The target was the small subunit of bacterial exodeoxyribonuclease 7.

Target sequence: MKFEDGLKKLENIVKTLDDGKIPLDEALNLFKEGLALTKELSKRLDEIEKKVEILIKKEDDVIEKKPFLQEE

Starting nanobody, numbered sequentially: QVQLQESGGGLVQAGGSLRLSCAASGRTSSAFAMGWFRQAPGKEREFVATIYLITGTTYYTDSVKGRFTISRDNAKNTVYLQMNSLKPDDTAVYYCAASGTPTTLRSQRRANIYWGQGTQVTVSS

The predicted pose of the binder on its target:
Amino acid sequence: MKFEDGLKKLENIVKTLDDGKIPLDEALNLFKEGLALTKELSKRLDEIEKKVEILIKKEDDVIEKKPFLQEE
Amino acid sequence: QVQLQESGGGLVQAGGSLRLSCAASGRTSSAFAMGWFRQAPGKEREFVATIYLITGTTYYTDSVKGRFTISRDNAKNTVYLQMNSLKPDDTAVYYCAASGTPTTLRSQRRANIYWGQGTQVTVSS
Repeated sequence: MKFEDGLKKLENIVKTLDDGKIPLDEALNLFKEGLALTKELSKRLDEIEKKVEILIKKEDDVIEKKPFLQEE
Repeated sequence: QVQLQESGGGLVQAGGSLRLSCAASGRTSSAFAMGWFRQAPGKEREFVATIYLITGTTYYTDSVKGRFTISRDNAKNTVYLQMNSLKPDDTAVYYCAASGTPTTLRSQRRANIYWGQGTQVTVSS
């Protein structure tokens, strides 16, 4: 699931809970759905952050021209 | 907009088993739950089973508990209904359904329910 689609689903869950006219058993199920989605989205943000750190390190390596001049 | 395609229906002897499949396509990320309904001739469409797509929580109508199992494969956007110990009373057209709102599939009044075309299940005695 795309991250942006997950955010839209979470927004719809929150709106439905906030609007307030659902039975308690539905509200409990919906709250559980929202918590699981929040956990999934948080995990994806962590994974994205790690990939960005890797790409920044690769860009630094590509920009640096001097490693082969160190006595070859 | 979610499109649903059922498969796996057919003719089976009482006590037998069938597995129904429902493949979802289109804006499948908008679905909150999927499930199965059935309609016997001359009767109203009735709820059979549902699964919530994030947690995997399941609910069944009482007449199928212990005999039917709903499951999902989120990678394929597909849900399955494993039907065991089939009875003649299970004879019906089985419809796949998807909810585009965060409410239960058990209420047919919801405006954002997407329906498949149905698959016939016939259980002979």

All structures and binding effects described here were computed rather than measured.

The first round put glutamate in place of Ser29 and aspartate in place of Ser30 in the nanobody's CDR1. Ser29 had hydrogen-bonded to target Asp5 and, through a backbone bond, to target Lys9; Ser30 had no lasting contact. The pair was predicted to be beneficial and was carried forward. Glu29 kept the backbone bond but sat near the like-charged Asp5, and Asp30 found no partner, so the contacts did not explain the gain.

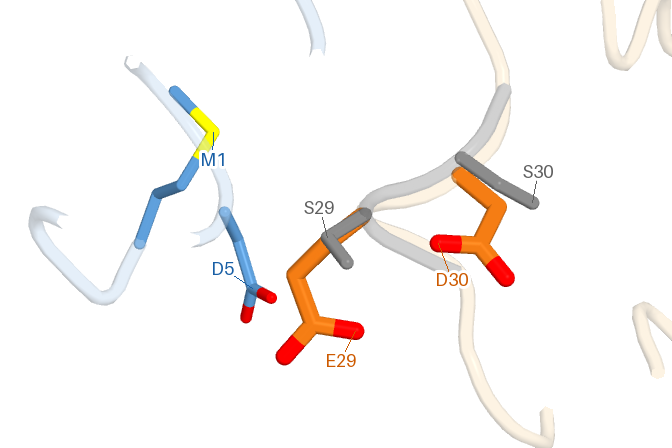
Glu29 and Asp30 near target Met1 and Asp5, with old side chains gray, new ones orange and target residues blue. The close-ups each come from a single predicted structure, whose polar contacts are dashed; some don't hold up in repeat predictions, and the text doesn't count them.

Next came tryptophan in place of Glu29, phenylalanine in place of Tyr59 (CDR2) and lysine in place of Arg106 (CDR3). Glu29 lay near target Asp5, Tyr59 hydrogen-bonded to target Asn29, and Arg106 formed a salt bridge with target Asp25. The prediction was deleterious. Trp29 rested against Asp5, but Phe59 had no hydroxyl to offer Asn29 and Lys106 lost the salt bridge; either loss could have mattered.

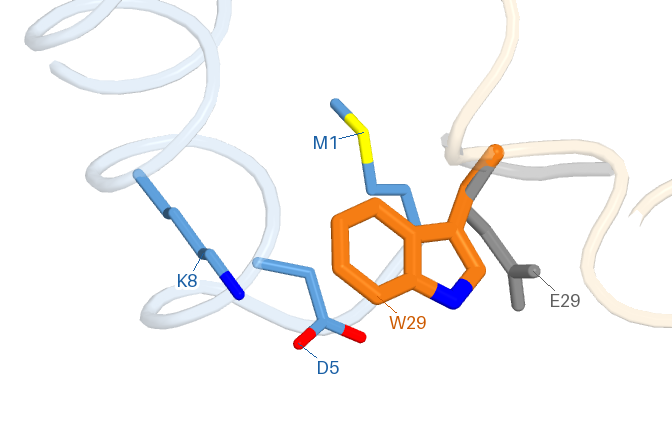
Tryptophan in place of Glu29, with target Met1, Asp5 and Lys8.

The third round tried phenylalanine in place of CDR1's Arg27, which only grazed target Asp5. This mutation was predicted to be deleterious, and the nanobody could not be placed reliably. A positive charge near that aspartate may have mattered more than the faint contact suggested.

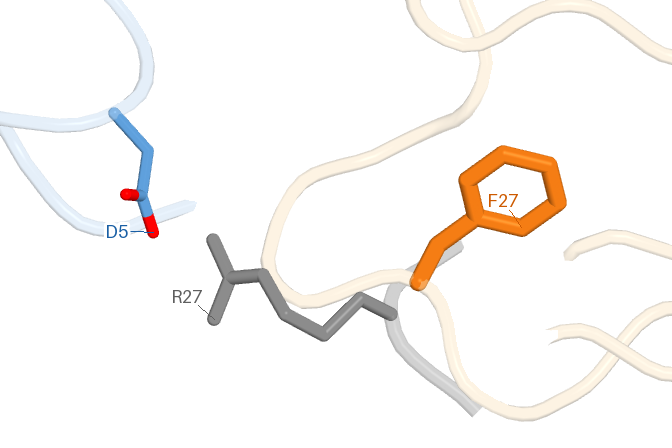
Phenylalanine in place of Arg27 near target Asp5, overlaid on the earlier pose.

The fourth round combined tyrosine in place of Phe32, isoleucine in place of Thr104 and threonine in place of Ser107. Phe32, in CDR1, lay against target Lys9 and Ile13, while in CDR3 Thr104 leaned on target Glu26 and Ser107 brushed it. The set was predicted to be neutral and was not kept. Packing was preserved, and new hydrogen bonds from Tyr32 to target Asn12 and from Thr107 to Glu26 brought no net gain, perhaps because they merely replaced bonds to water.

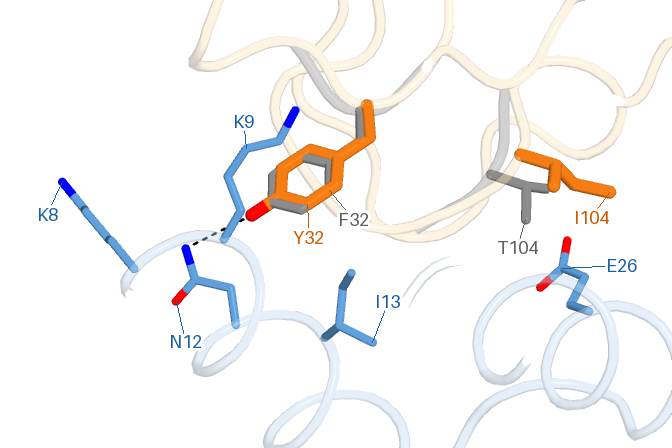
Tyr32 and Ile104, with target Lys9, Asn12, Ile13 and Glu26.

Asparagine in place of Phe32 then changed the side chain covering target Lys9 and Ile13. The predicted effect was strongly deleterious, with no dependable binding pose. A small polar amide probably could not cover that nonpolar surface.

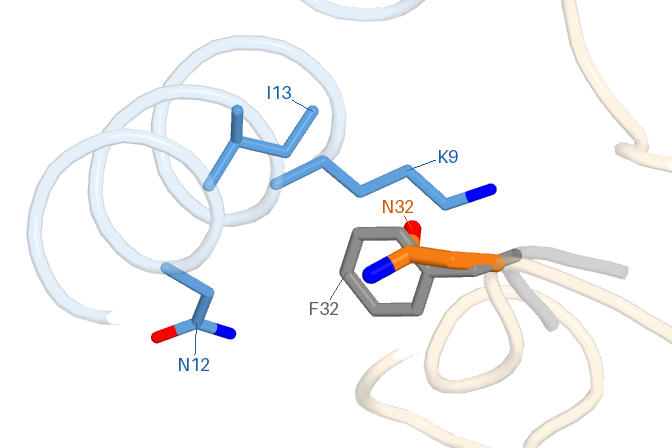
Asparagine in place of Phe32, with target Lys9, Asn12 and Ile13.

The sixth round paired arginine in place of Tyr52 with valine in place of Pro102. Tyr52, in CDR2, rested on target Asn29 and Glu33; Pro102, in CDR3, nestled among target Asn12, Ile13, Thr16 and Leu30. Together they were predicted to be strongly deleterious. The pose was uncertain, and this round alone could not separate the two mutations.

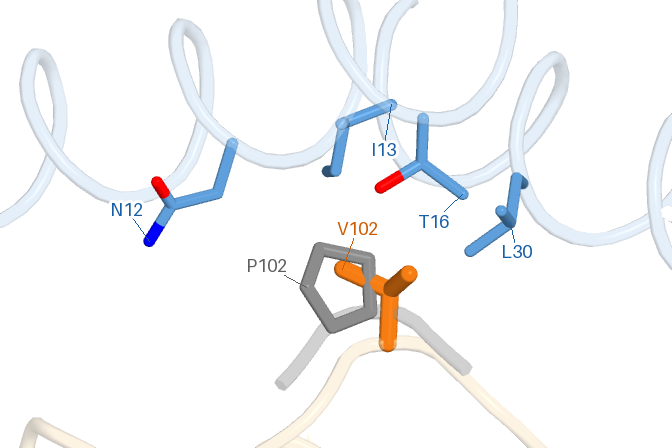
Valine in place of Pro102, with target Asn12, Ile13, Thr16 and Leu30.

Leucine in place of Phe32 revisited the contact with target Lys9 and Ile13. It was predicted to be strongly deleterious, leaving no credible pose. Since tyrosine had been tolerated, albeit alongside other mutations, the site seemed to need a broad aromatic ring rather than hydrophobicity alone.

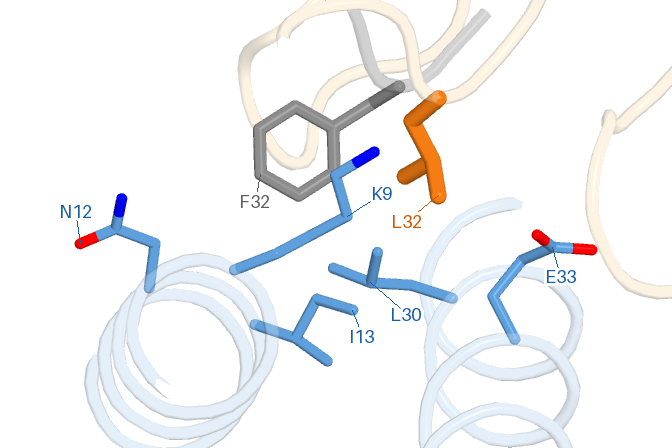
Leucine in place of Phe32, with target Lys9, Asn12, Ile13, Leu30 and Glu33.

The eighth round put serine in place of Glu29, which lay near target Asp5, and threonine in place of CDR2's Ile54, which packed against target Glu33, Ala36 and Leu37. A deleterious effect was predicted, and the placement was unreliable. Threonine offered less nonpolar surface, but undoing part of the first round may also have contributed.

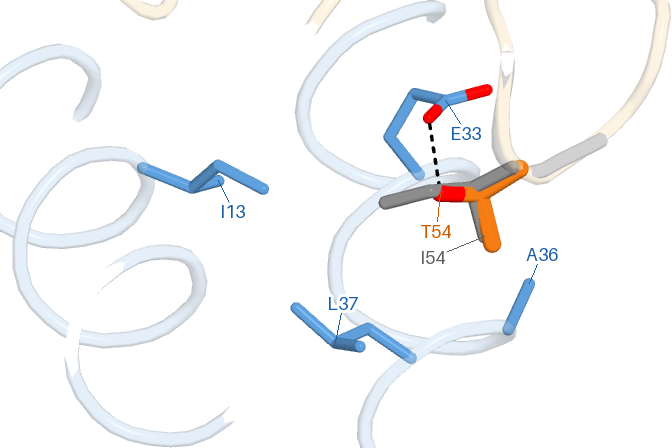
Threonine in place of Ile54, with target Ile13, Glu33, Ala36 and Leu37.

Glycine in place of Thr55 removed a CDR2 side chain that touched target Lys32 and hydrogen-bonded to target Glu33. Predicted to be neutral, it was not adopted. The backbone bond to Glu33 survived, and the nanobody's Tyr52, Thr57 and Arg106 gained contacts with target Leu30, Asn29 and Glu26, respectively, which may have compensated.

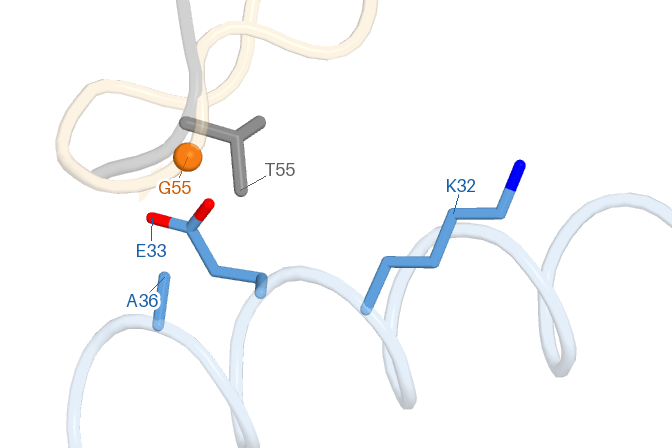
Glycine in place of Thr55, with target Lys32, Glu33 and Ala36.

The tenth round tested arginine in place of Tyr52 alone, at the contact with target Asn29 and Glu33. The mutation was predicted to be beneficial and joined the best design so far. Arg52 formed a salt bridge with Glu33, apparently outweighing the loss of backbone bonds from Ile54 and Thr55 to Glu33 and of Ile54's contact with target Ala36. This implicated Val102 in the sixth round's result, perhaps because proline's rigid ring had shaped the loop.

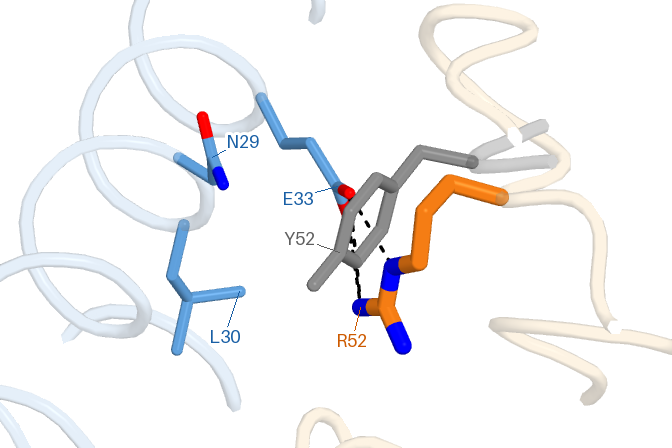
Arginine in place of Tyr52, with target Asn29, Leu30 and Glu33.

Arginine in place of Thr104 followed, at a residue that packed against target Glu26 and shared a backbone hydrogen bond with it. The prediction was beneficial, and the mutation was retained. Arg104 kept both contacts and added salt bridges to target Asp25 and Glu26. Its long, positive side chain probably suited this acidic patch better than threonine or isoleucine.

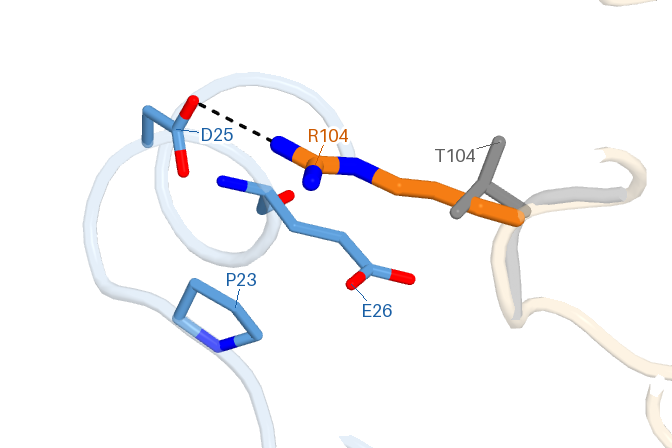
Arginine in place of Thr104, with target Pro23, Asp25 and Glu26.

The twelfth round introduced arginine in place of Thr55, valine in place of Pro102 and lysine in place of Arg104. These had contacted, respectively, target Glu33, the target patch around Ile13 and Leu30, and target Asp25 and Glu26. The trio was predicted to be strongly deleterious, with no trustworthy pose. Val102 was again a suspect, though the others could not be cleared.

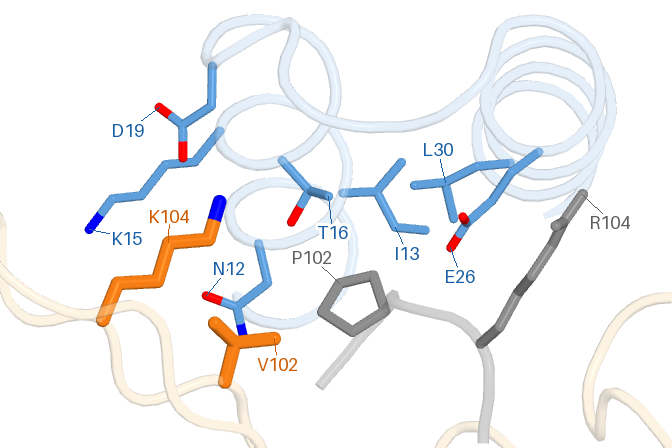
Val102 and Lys104 overlaid on the earlier pose, with target Asn12, Ile13, Thr16, Glu26 and Leu30.

Lysine in place of Ile54 altered a residue that by then touched only target Glu33. A strongly deleterious effect was predicted, and the pose became uncertain. Despite the nearby glutamate, a long charged side chain may have fitted poorly beside the target's nonpolar Ala36 and Leu37.

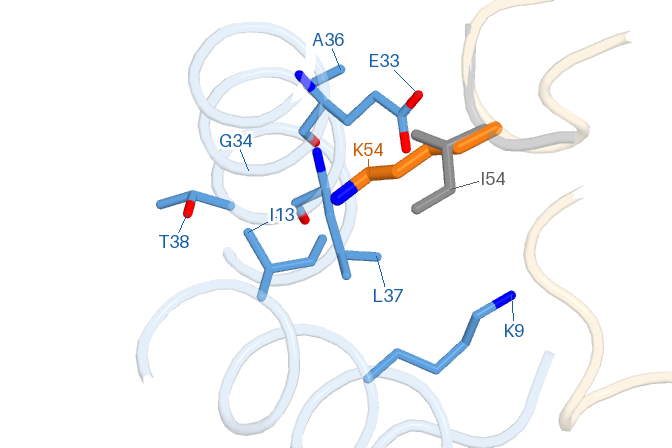
Lysine in place of Ile54, overlaid on the earlier pose, with target Glu33, Ala36 and Leu37.

The fourteenth round put arginine in place of Tyr59, then just skimming target Asn29, and alanine in place of Pro102, still seated against target Asn12, Ile13, Thr16 and Leu30. The combination was predicted to be strongly deleterious and gave no convincing pose. Losing proline fitted the earlier pattern, but Arg59 was not tested separately.

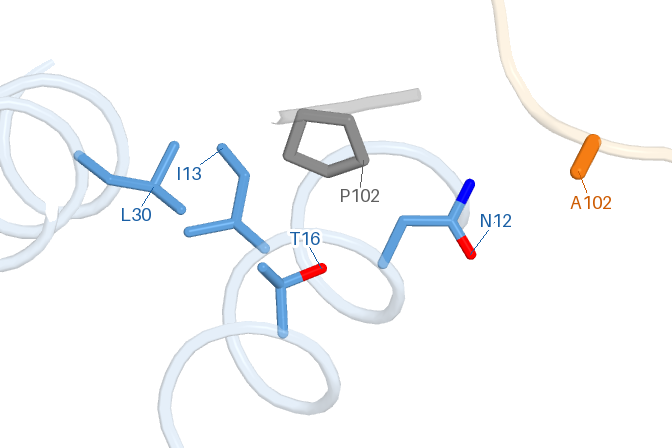
Alanine in place of Pro102, overlaid on the earlier pose, with target Asn12, Ile13, Thr16 and Leu30.

Glutamine in place of Arg109, glycine in place of Arg110 and serine in place of Ala111 changed a CDR3 stretch with no lasting target contact. These mutations were predicted to be beneficial and were carried forward. They made no contacts either, and Arg104 lost its salt bridge to target Glu26. The interface offered no explanation; altered loop shape or reduced positive charge were possibilities.

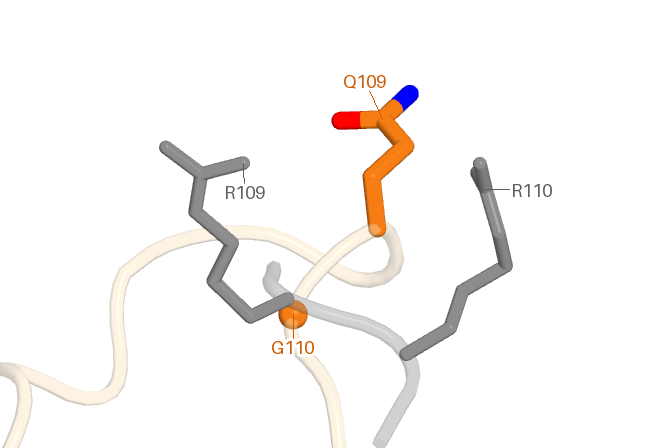
Gln109 and Gly110, with no target residue close enough to draw.

The sixteenth round put tyrosine back in place of Arg52, the salt-bridge partner of target Glu33. The reversal was predicted to be strongly deleterious. Tyr52 packed against target Asn29 and Glu33, and Ile54 regained its backbone bond to Glu33 and its contacts with target Ala36 and Leu37. The charge pair seemed worth more than all of these.

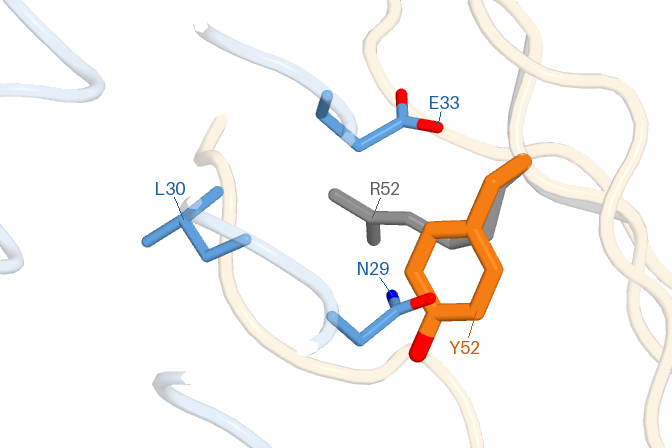
Tyrosine in place of Arg52, with target Asn29, Leu30 and Glu33.

Then came asparagine in place of Arg52, leucine in place of Tyr59 and lysine in place of Arg106. The arginines had formed salt bridges with target Glu33 and Glu26, respectively, and Tyr59 had hydrogen-bonded to target Asn29. The prediction was strongly deleterious, without a reliable pose. Losing Arg52 might have sufficed, but all three polar contacts had been put at risk.

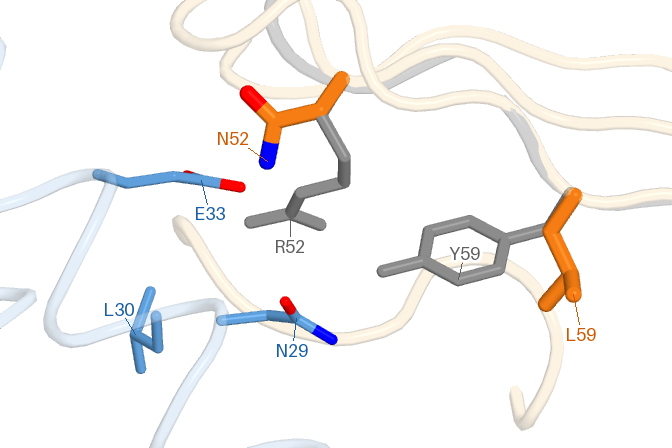
Asn52 and Leu59 overlaid on the earlier pose, with target Asn29, Leu30 and Glu33.

The eighteenth round put glutamine in place of Ala31, which shared a backbone bond with target Lys9, and aspartate in place of Ile54, which rested on target Glu33. This pair was predicted to be strongly deleterious, and no pose could be trusted. Asp54 may have repelled Glu33, or Gln31 may have crowded CDR1.

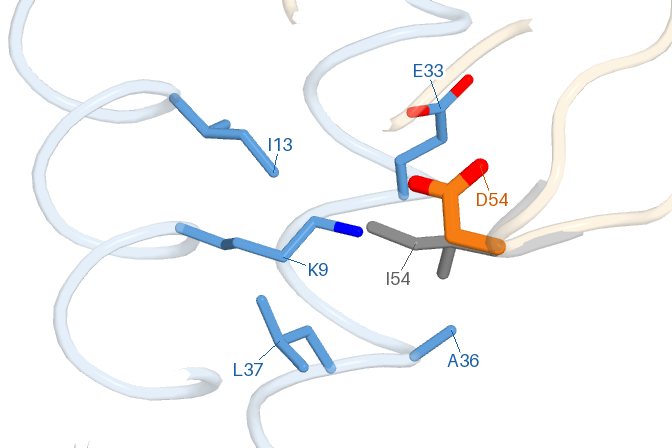
Aspartate in place of Ile54, overlaid on the earlier pose, with target Glu33, Ala36 and Leu37.

The best design overall came from the fifteenth round and carried Glu29, Asp30, Arg52, Arg104, Gln109, Gly110 and Ser111. It was predicted to be far better than the start, with moderate confidence in its interface.

Final nanobody: QVQLQESGGGLVQAGGSLRLSCAASGRTEDAFAMGWFRQAPGKEREFVATIRLITGTTYYTDSVKGRFTISRDNAKNTVYLQMNSLKPDDTAVYYCAASGTPTRLRSQQGSNIYWGQGTQVTVSS

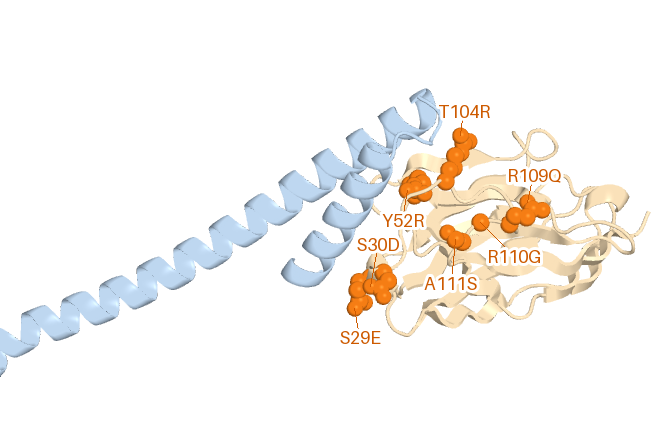
The final complex, with the target pale blue, the nanobody pale orange and side chains that differ from the start as orange spheres.

The predictions favored a binder with a nonpolar center and arginines facing the target's acidic residues. The center needed an aromatic ring at 32 against target Lys9 and Ile13, and apparently proline at 102 against target Asn12, Ile13, Thr16 and Leu30. Arg52 opposite target Glu33 had the clearest support, followed by Arg104 beside target Glu26 and Arg27, which ended in a salt bridge with target Asp5. Arg106 (target Glu26) and Tyr59 (target Asn29) were retained but never tested alone, and the side chain at 55 seemed dispensable. The acidic pair at 29 and 30 and the uncharged stretch from 109 to 111 were favored as groups, for unclear reasons. The predictions argued against nonaromatic residues at 32, replacing Pro102, removing the interface arginines, and putting charged or polar side chains in place of Ile54.